# Residue replacements in a minibinder against a DUF3958 protein

The target is a DUF3958 domain-containing protein from Streptococcus equi.

Target sequence: MYQKERLDKRLETIAQELKRNEQRFEDYAELSNLAAQLLTEAATTFRSSPDSHLFEGALEEGRYLERKTQASLEQSHEELLGEQRRLYQEEEALTRQLKLVKGKERANEY

Starting binder sequence: DEEEKVKKFLKKLIELAKKAEKKNKDAAKYYSRVAGIIIAIAVKHGFNPESINVFAEIFEKLEELVE

In silico complex, binder last:
Amino acid sequence: MYQKERLDKRLETIAQELKRNEQRFEDYAELSNLAAQLLTEAATTFRSSPDSHLFEGALEEGRYLERKTQASLEQSHEELLGEQRRLYQEEEALTRQLKLVKGKERANEY
Amino acid sequence: DEEEKVKKFLKKLIELAKKAEKKNKDAAKYYSRVAGIIIAIAVKHGFNPESINVFAEIFEKLEELVE
């Protein structure tokens, strides 16, 4: 009984973290697109400047940061999914044990 | 025209930094560095001093966010 309540709490927490992680992914995708658009506009505005090449470097750094952040979020997401699968397997096993105990109780009544 | 574009760029960087600061300080610091690049190039491009002062004020607000 208490073990099932602990599993249900853990599963709820993991579902919430999965949803938060998806929101983080969406937030970063939006930020990265806006930043790339901004830097492209700035590079066009200052294309006659001898220092305009600095915008290309900033774009490359932005793409690196985006890949790094997305990889970290993807890793966290897969870890959460793996834990969720593990907890569902534990819940299923606990349910089978409870059915077995109830079956023994009914047999003893006879 | 160009001076207004730079002011608009810096304001967008503040909004990006506000969104990132709560989630990822590396991203917020990146936007602060981009703002510095834009201002440095605007100075070399010969923007008027009053516009440069406005850009510096906006940059100070951005630096407060990321530090």

All structures and binding effects described here are computed, and none is measured.

## Ile41 to Met

Binder Ile41, in helix 2, packs against target Phe46, Asp51 and Phe55. With Met in its place, predicted binding is much better, and this variant becomes the baseline. Met41 keeps the same partners, but its flexible, unbranched chain probably fits the two aromatic rings more closely.

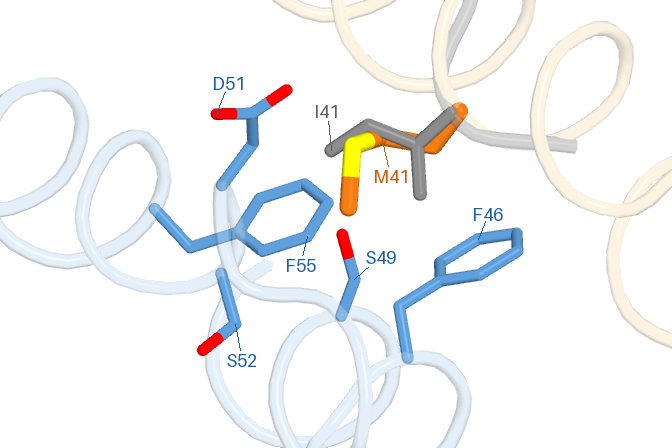
Ile41 to Met near target Phe46, Asp51 and Phe55, with the old side chain gray, the new one orange and target residues blue. These views use one predicted model apiece and draw its polar contacts as dashes; the text counts only contacts that most of the models share.

## Ile39 to Ala

Binder Ile39, in helix 2, has no persistent target contact. If tested, the Ala variant is expected to fall far behind the baseline. It has no reliable binding pose, possibly because the larger side chain supports the binder's own fold.

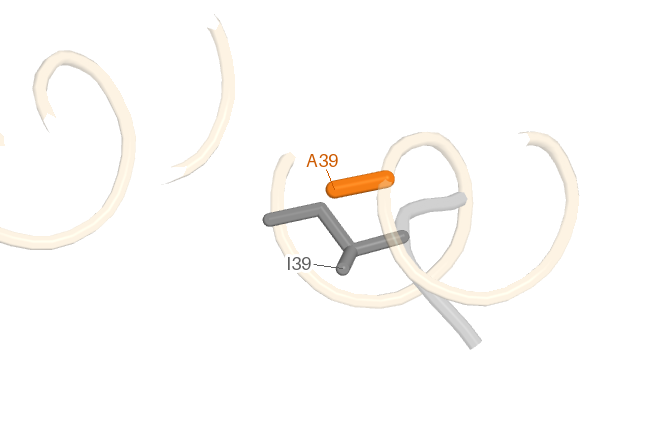
Ile39 to Ala, with no target residue near enough to draw.

## Glu21 to Pro

Binder Glu21, in helix 1, makes no lasting contact with the target. Against the baseline, the Pro variant loses on predicted affinity. Pro21 adds no contact and, lacking a backbone amide hydrogen, may disturb the helix.

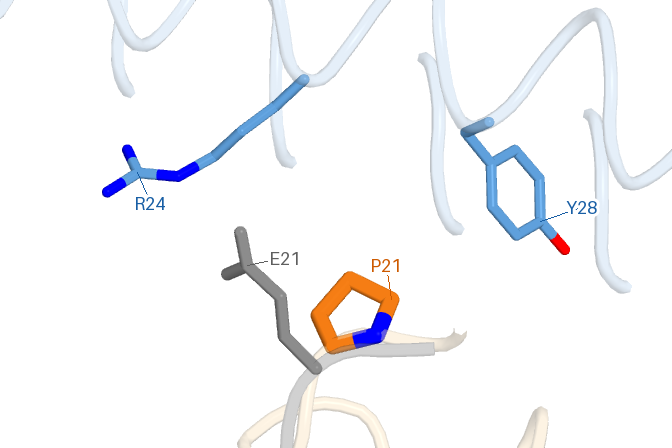
Ile-free view of Glu21 to Pro with target Arg24 and Tyr28.

## Ile37 to Tyr

Binder Ile37, in helix 2, rests against target Phe55. The Tyr variant, assessed against the target, shows a large loss in computed affinity. Its placement is uncertain, and the bulky phenol ring may not fit where a smaller aliphatic group does.

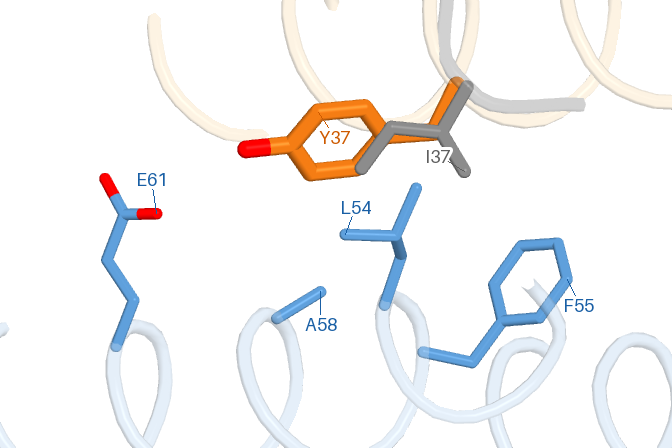
Ile37 to Tyr with target Leu54, Phe55, Ala58 and Glu61.

## Glu2 to Met

Binder Glu2, at the start of helix 1, touches target Thr45. Replacement with Met renders the binder less potent in predicted binding. Met2 still touches Thr45, so the contacts leave the loss unexplained.

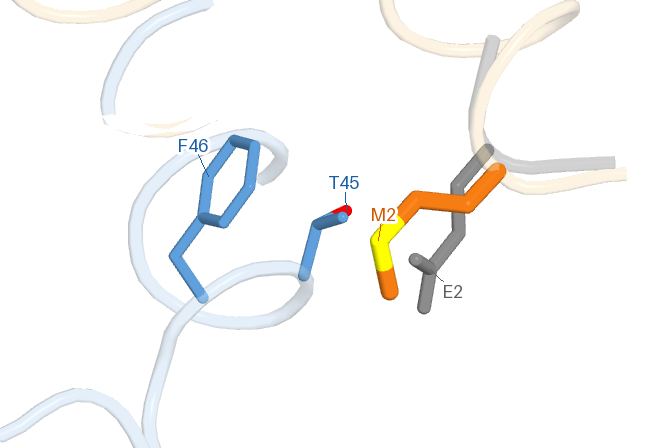
Glu2 to Met with target Thr45 and Phe46.

## Leu13 to Phe, Ala35 to Gly and Ile37 to Leu

Binder Leu13, in helix 1, meets target Leu38, and Ile37 meets target Phe55; binder Ala35, in helix 2, has no regular partner. Under these replacements, predicted binding is much worse. No dependable pose emerges. Glycine could weaken helix 2, although its effect is not isolated.

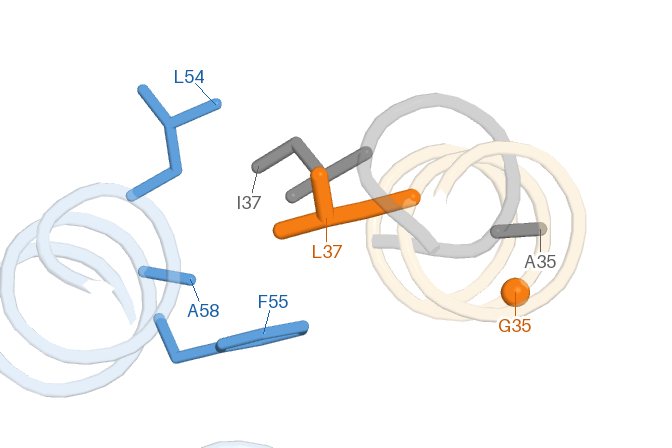
Ile37 to Leu and Ala35 to Gly with target Leu54, Phe55 and Ala58.

## Phe9 to Arg, Tyr30 to Gln and His45 to Met

Binder Phe9, in helix 1, lies against target Leu38, Glu41 and Ala42. In helix 2, Tyr30 hydrogen-bonds to the backbone of target Ala58 and packs against that residue, Glu61, Gly62 and Leu65, while His45 touches target Phe46 and Ser49. This variant is expected to trail the baseline by a wide margin. Its pose is unresolved, and exchanging Phe9 and Tyr30 for polar residues plausibly removes important packing.

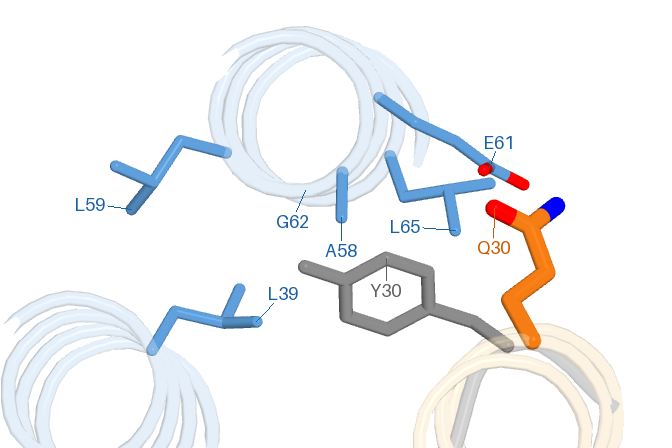
Tyr30 to Gln, overlaid on the baseline pose, with target Ala58, Glu61, Gly62 and Leu65.

## Phe9 to Arg, Lys44 to Glu and His45 to Val

Binder Phe9 and His45 have the contacts just described, and Lys44, in helix 2, forms a salt bridge with target Asp51. Against the baseline, this variant loses heavily on predicted affinity. It cannot be placed reliably. Glu44 might repel Asp51, and Arg9 would put charge on a largely nonpolar patch.

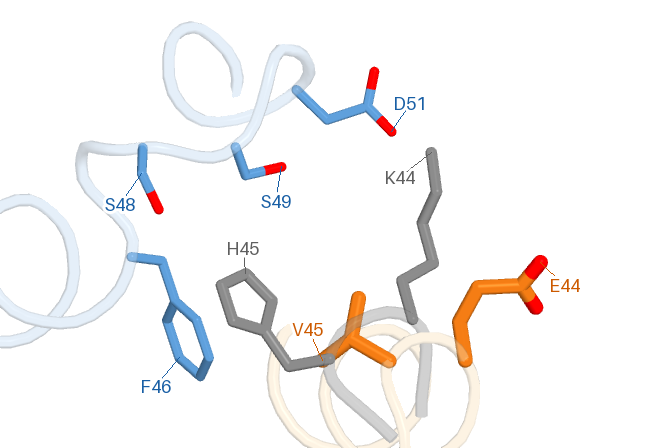
His45 to Val and Lys44 to Glu, overlaid on the baseline pose, with target Phe46, Ser49 and Asp51.

## Phe9 to Ser, Glu21 to Arg and Ile38 to Pro

Binder Phe9 covers target Leu38, Glu41 and Ala42, Glu21 has no steady partner, and Ile38, in helix 2, contacts target Ala42 and Phe55. Together the replacements give a large loss in computed affinity. No clear binding mode remains. The missing ring and a mid-helix proline are both plausible causes.

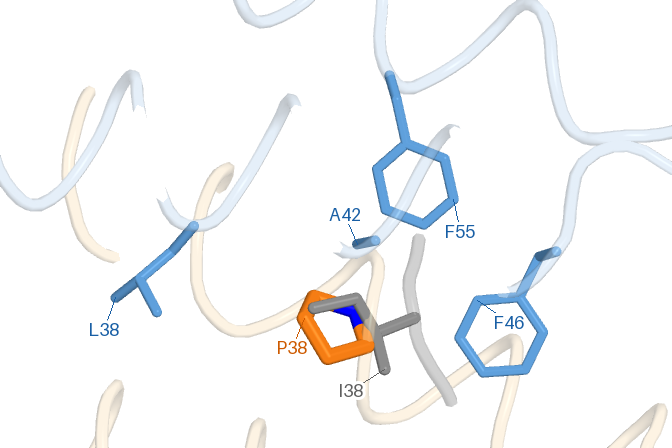
Ile38 to Pro with target Leu38, Ala42, Phe46 and Phe55.

## Glu21 to Tyr

Binder Glu21 has no sustained target contact in the baseline. Tyr here renders the binder far less potent in predicted binding. The pose becomes uncertain, which the contacts do not explain. Since Pro also fares poorly, glutamate may contribute through its charge or helix propensity.

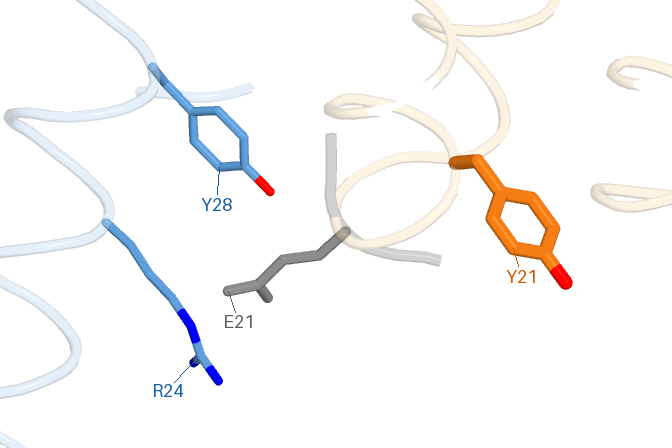
Glu21 to Tyr, overlaid on the baseline pose, with target Arg24 and Tyr28.

## Val6 to Ser and Leu16 to Met

In binder helix 1, Val6 packs against target Phe46, and Leu16 against target Leu34 and Ala35. Under this pair of replacements, modelled binding is much worse. The complex is poorly defined. Met retains nonpolar character, so the small, polar Ser6 is the likelier cause.

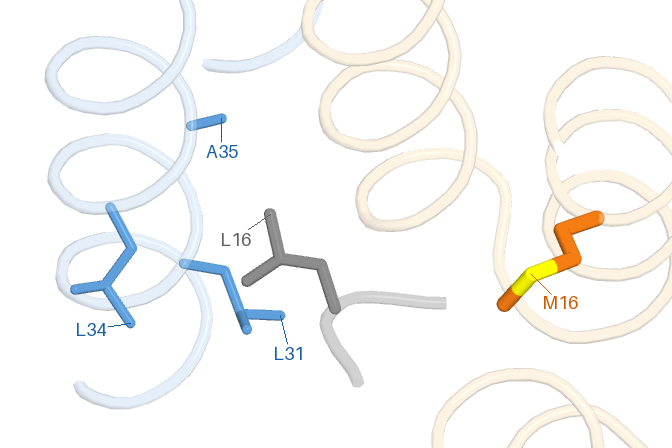
Leu16 to Met, overlaid on the baseline pose, with target Leu31, Leu34 and Ala35.

## Leu16 to Tyr, Asp26 to Ser and Met41 to Lys

Binder Leu16 touches target Leu34 and Ala35, Asp26 in helix 2 pairs with target Lys68, and Met41 contacts target Phe46, Asp51 and Phe55. If tested, this variant is expected to finish well behind the baseline. It yields no trustworthy pose. Added bulk at 16, a lost salt bridge and a charge beside the phenylalanines could each contribute.

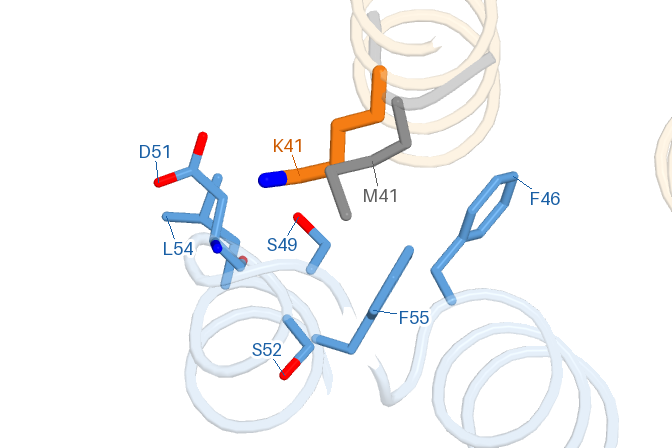
Met41 to Lys, overlaid on the baseline pose, with target Phe46, Asp51 and Phe55.

## Leu13 to Ile, Val34 to Ala and Lys44 to Arg

Binder Leu13 meets target Leu38, Val34 in helix 2 meets target Leu39, and Lys44 pairs with target Asp51. Against the baseline, this variant loses greatly on predicted affinity. Its binding mode is uncertain. Although the replacements are conservative, Ala34 may leave a gap and the β-branched Ile13 may pack differently.

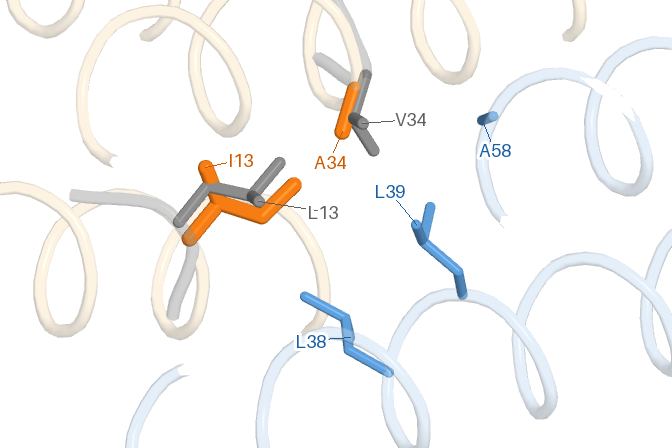
Val34 to Ala and Leu13 to Ile with target Leu38, Leu39 and Ala58.

## Leu16 to Met, Tyr30 to Phe and His45 to Asn

Binder Leu16 contacts target Leu34 and Ala35, and His45 contacts target Phe46 and Ser49. Binder Tyr30 lies along target Ala58, Glu61, Gly62 and Leu65, hydrogen-bonding to the Ala58 backbone. This variant shows a gain in computed affinity and becomes the baseline.

Met16 additionally reaches target Leu31, Phe30 keeps the packing without the hydrogen bond, and Asn45 retains only Phe46. The hydroxyl at 30 thus appears dispensable. Broader nonpolar contact may help, but no single replacement can be credited.

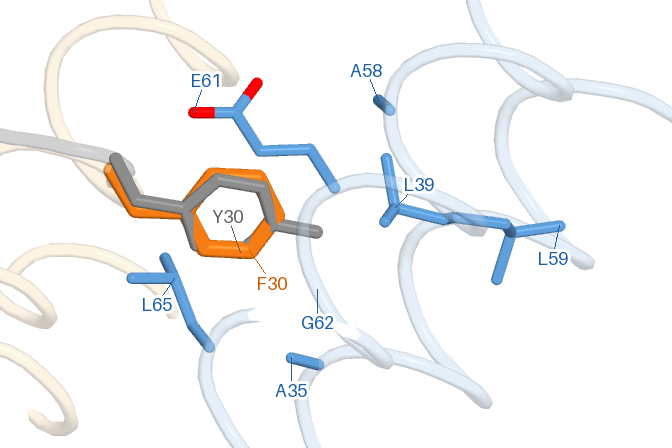
Tyr30 to Phe with target Ala58, Glu61, Gly62 and Leu65.

## Asp26 to Glu and Ile37 to Leu

Binder Asp26 forms a salt bridge with target Lys68, and Ile37 now touches target Leu54 and Phe55. These replacements render the binder more potent in predicted binding, and both enter the baseline.

The longer Glu26 keeps the salt bridge and adds packing against target Leu65, a possible source of the gain. Leu37 keeps both partners and may suit the helix better, while binder Phe30 loses contact with target Ala58. The two replacements' contributions cannot be separated.

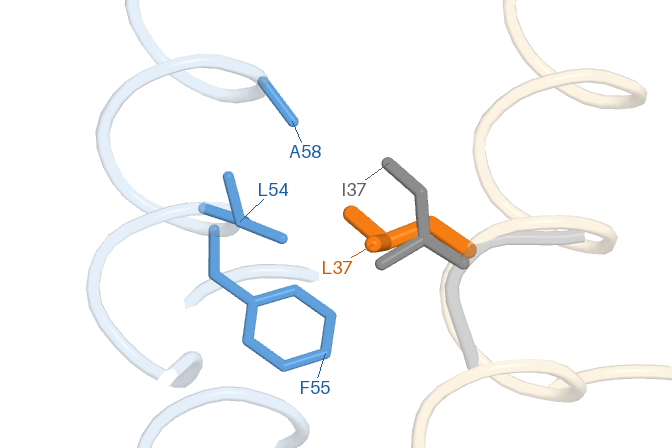
Ile37 to Leu with target Leu54, Phe55 and Ala58.

## Glu2 to Asp, Leu13 to Phe and Ala20 to Val

In binder helix 1, Glu2 grazes target Thr45, Leu13 packs against target Leu38, and Ala20 lightly brushes target Leu31. Under these replacements, predicted binding is essentially unaffected, so the baseline stands.

Asp2 packs against Thr45, Phe13 adds target Ala35, and Val20 remains marginal. Binder Lys12 loses target Leu34, perhaps offsetting the additions. With Phe13 and Leu37 both tolerated here, Gly35 becomes the likelier cause of their earlier joint loss, though the backgrounds differ.

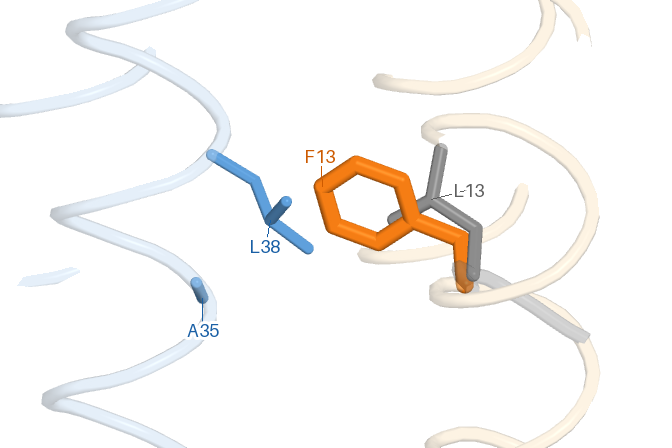
Leu13 to Phe with target Ala35 and Leu38.

## Glu2 to Asp, Val6 to Ser and Ile58 to Lys

Binder Glu2 skims target Thr45, Val6 rests on target Phe46, and Ile58, in helix 3, has no consistent target contact. This variant is expected to come out far behind the baseline.

None of the new residues holds a target contact. Binder Lys12 loses target Leu34 and Ile38 loses target Ala42, while Tyr31 gains target Leu31. Ser6 again accompanies a large loss, suggesting that Val6 matters, although Lys58 could also disrupt the binder's core.

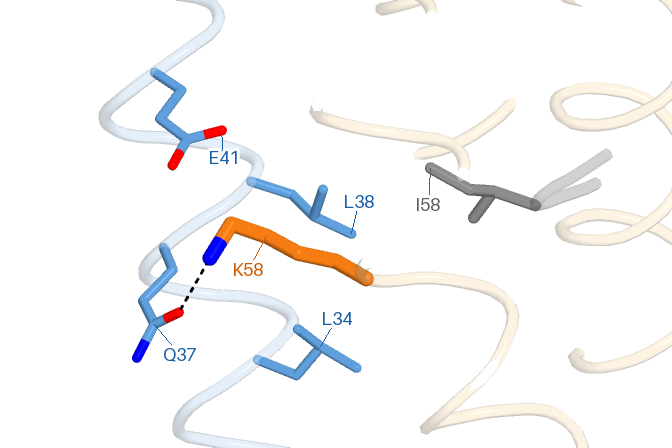
Ile58 to Lys, with the previous binder overlaid on the new pose, alongside target Leu34, Gln37, Leu38 and Glu41.

## Resulting design

The best design carries Leu16 to Met, Asp26 to Glu, Tyr30 to Phe, Ile37 to Leu, Ile41 to Met and His45 to Asn. Its interface is confidently modelled, and its predicted binding far exceeds that of the starting binder.

Final binder sequence: DEEEKVKKFLKKLIEMAKKAEKKNKEAAKFYSRVAGLIIAMAVKNGFNPESINVFAEIFEKLEELVE

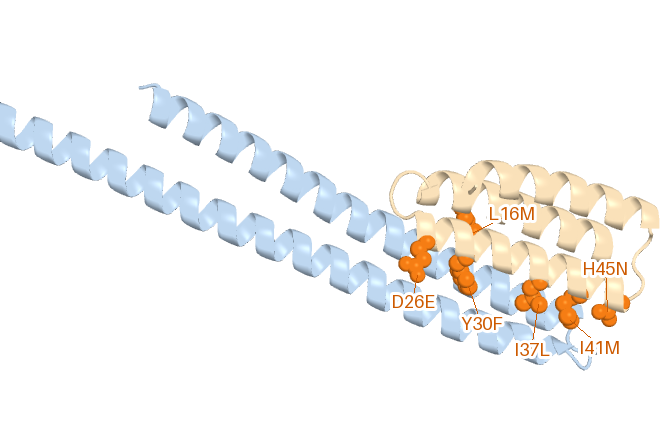
The final complex, with the target pale blue, the binder pale orange and the changed side chains as orange spheres.

## What the predictions favor

The predictions favor nonpolar packing from two binder helices onto a largely helical target surface. In helix 1, Val6, Phe9, Leu13 and Met16 cover the target from Phe46 back to Leu31. In helix 2, Met41 meets target Phe46 and Phe55, and is the only replacement shown to help on its own. Aliphatic residues at binder positions 34, 37 and 38 cover target Leu39, Ala42, Leu54 and Phe55, and an aromatic ring at 30 lies over target Gly62 and Leu65.

Salt bridges flank this packing, joining binder Lys23, Glu26, Arg33 and Lys44 to target Asp27, Lys68, Glu61 and Asp51, respectively. Binder Asn24 adds a hydrogen bond to target Thr69.

Single replacements argue against Tyr at binder position 37, Ala at 39, Pro or Tyr at 21 and Met at 2, so even residues without target contacts need care. Combined replacements suggest, less firmly, avoiding polar residues at 6, 9, 30 and 41, a smaller side chain at 34, an acid at 44, and Gly or Pro substitutions within helix 2.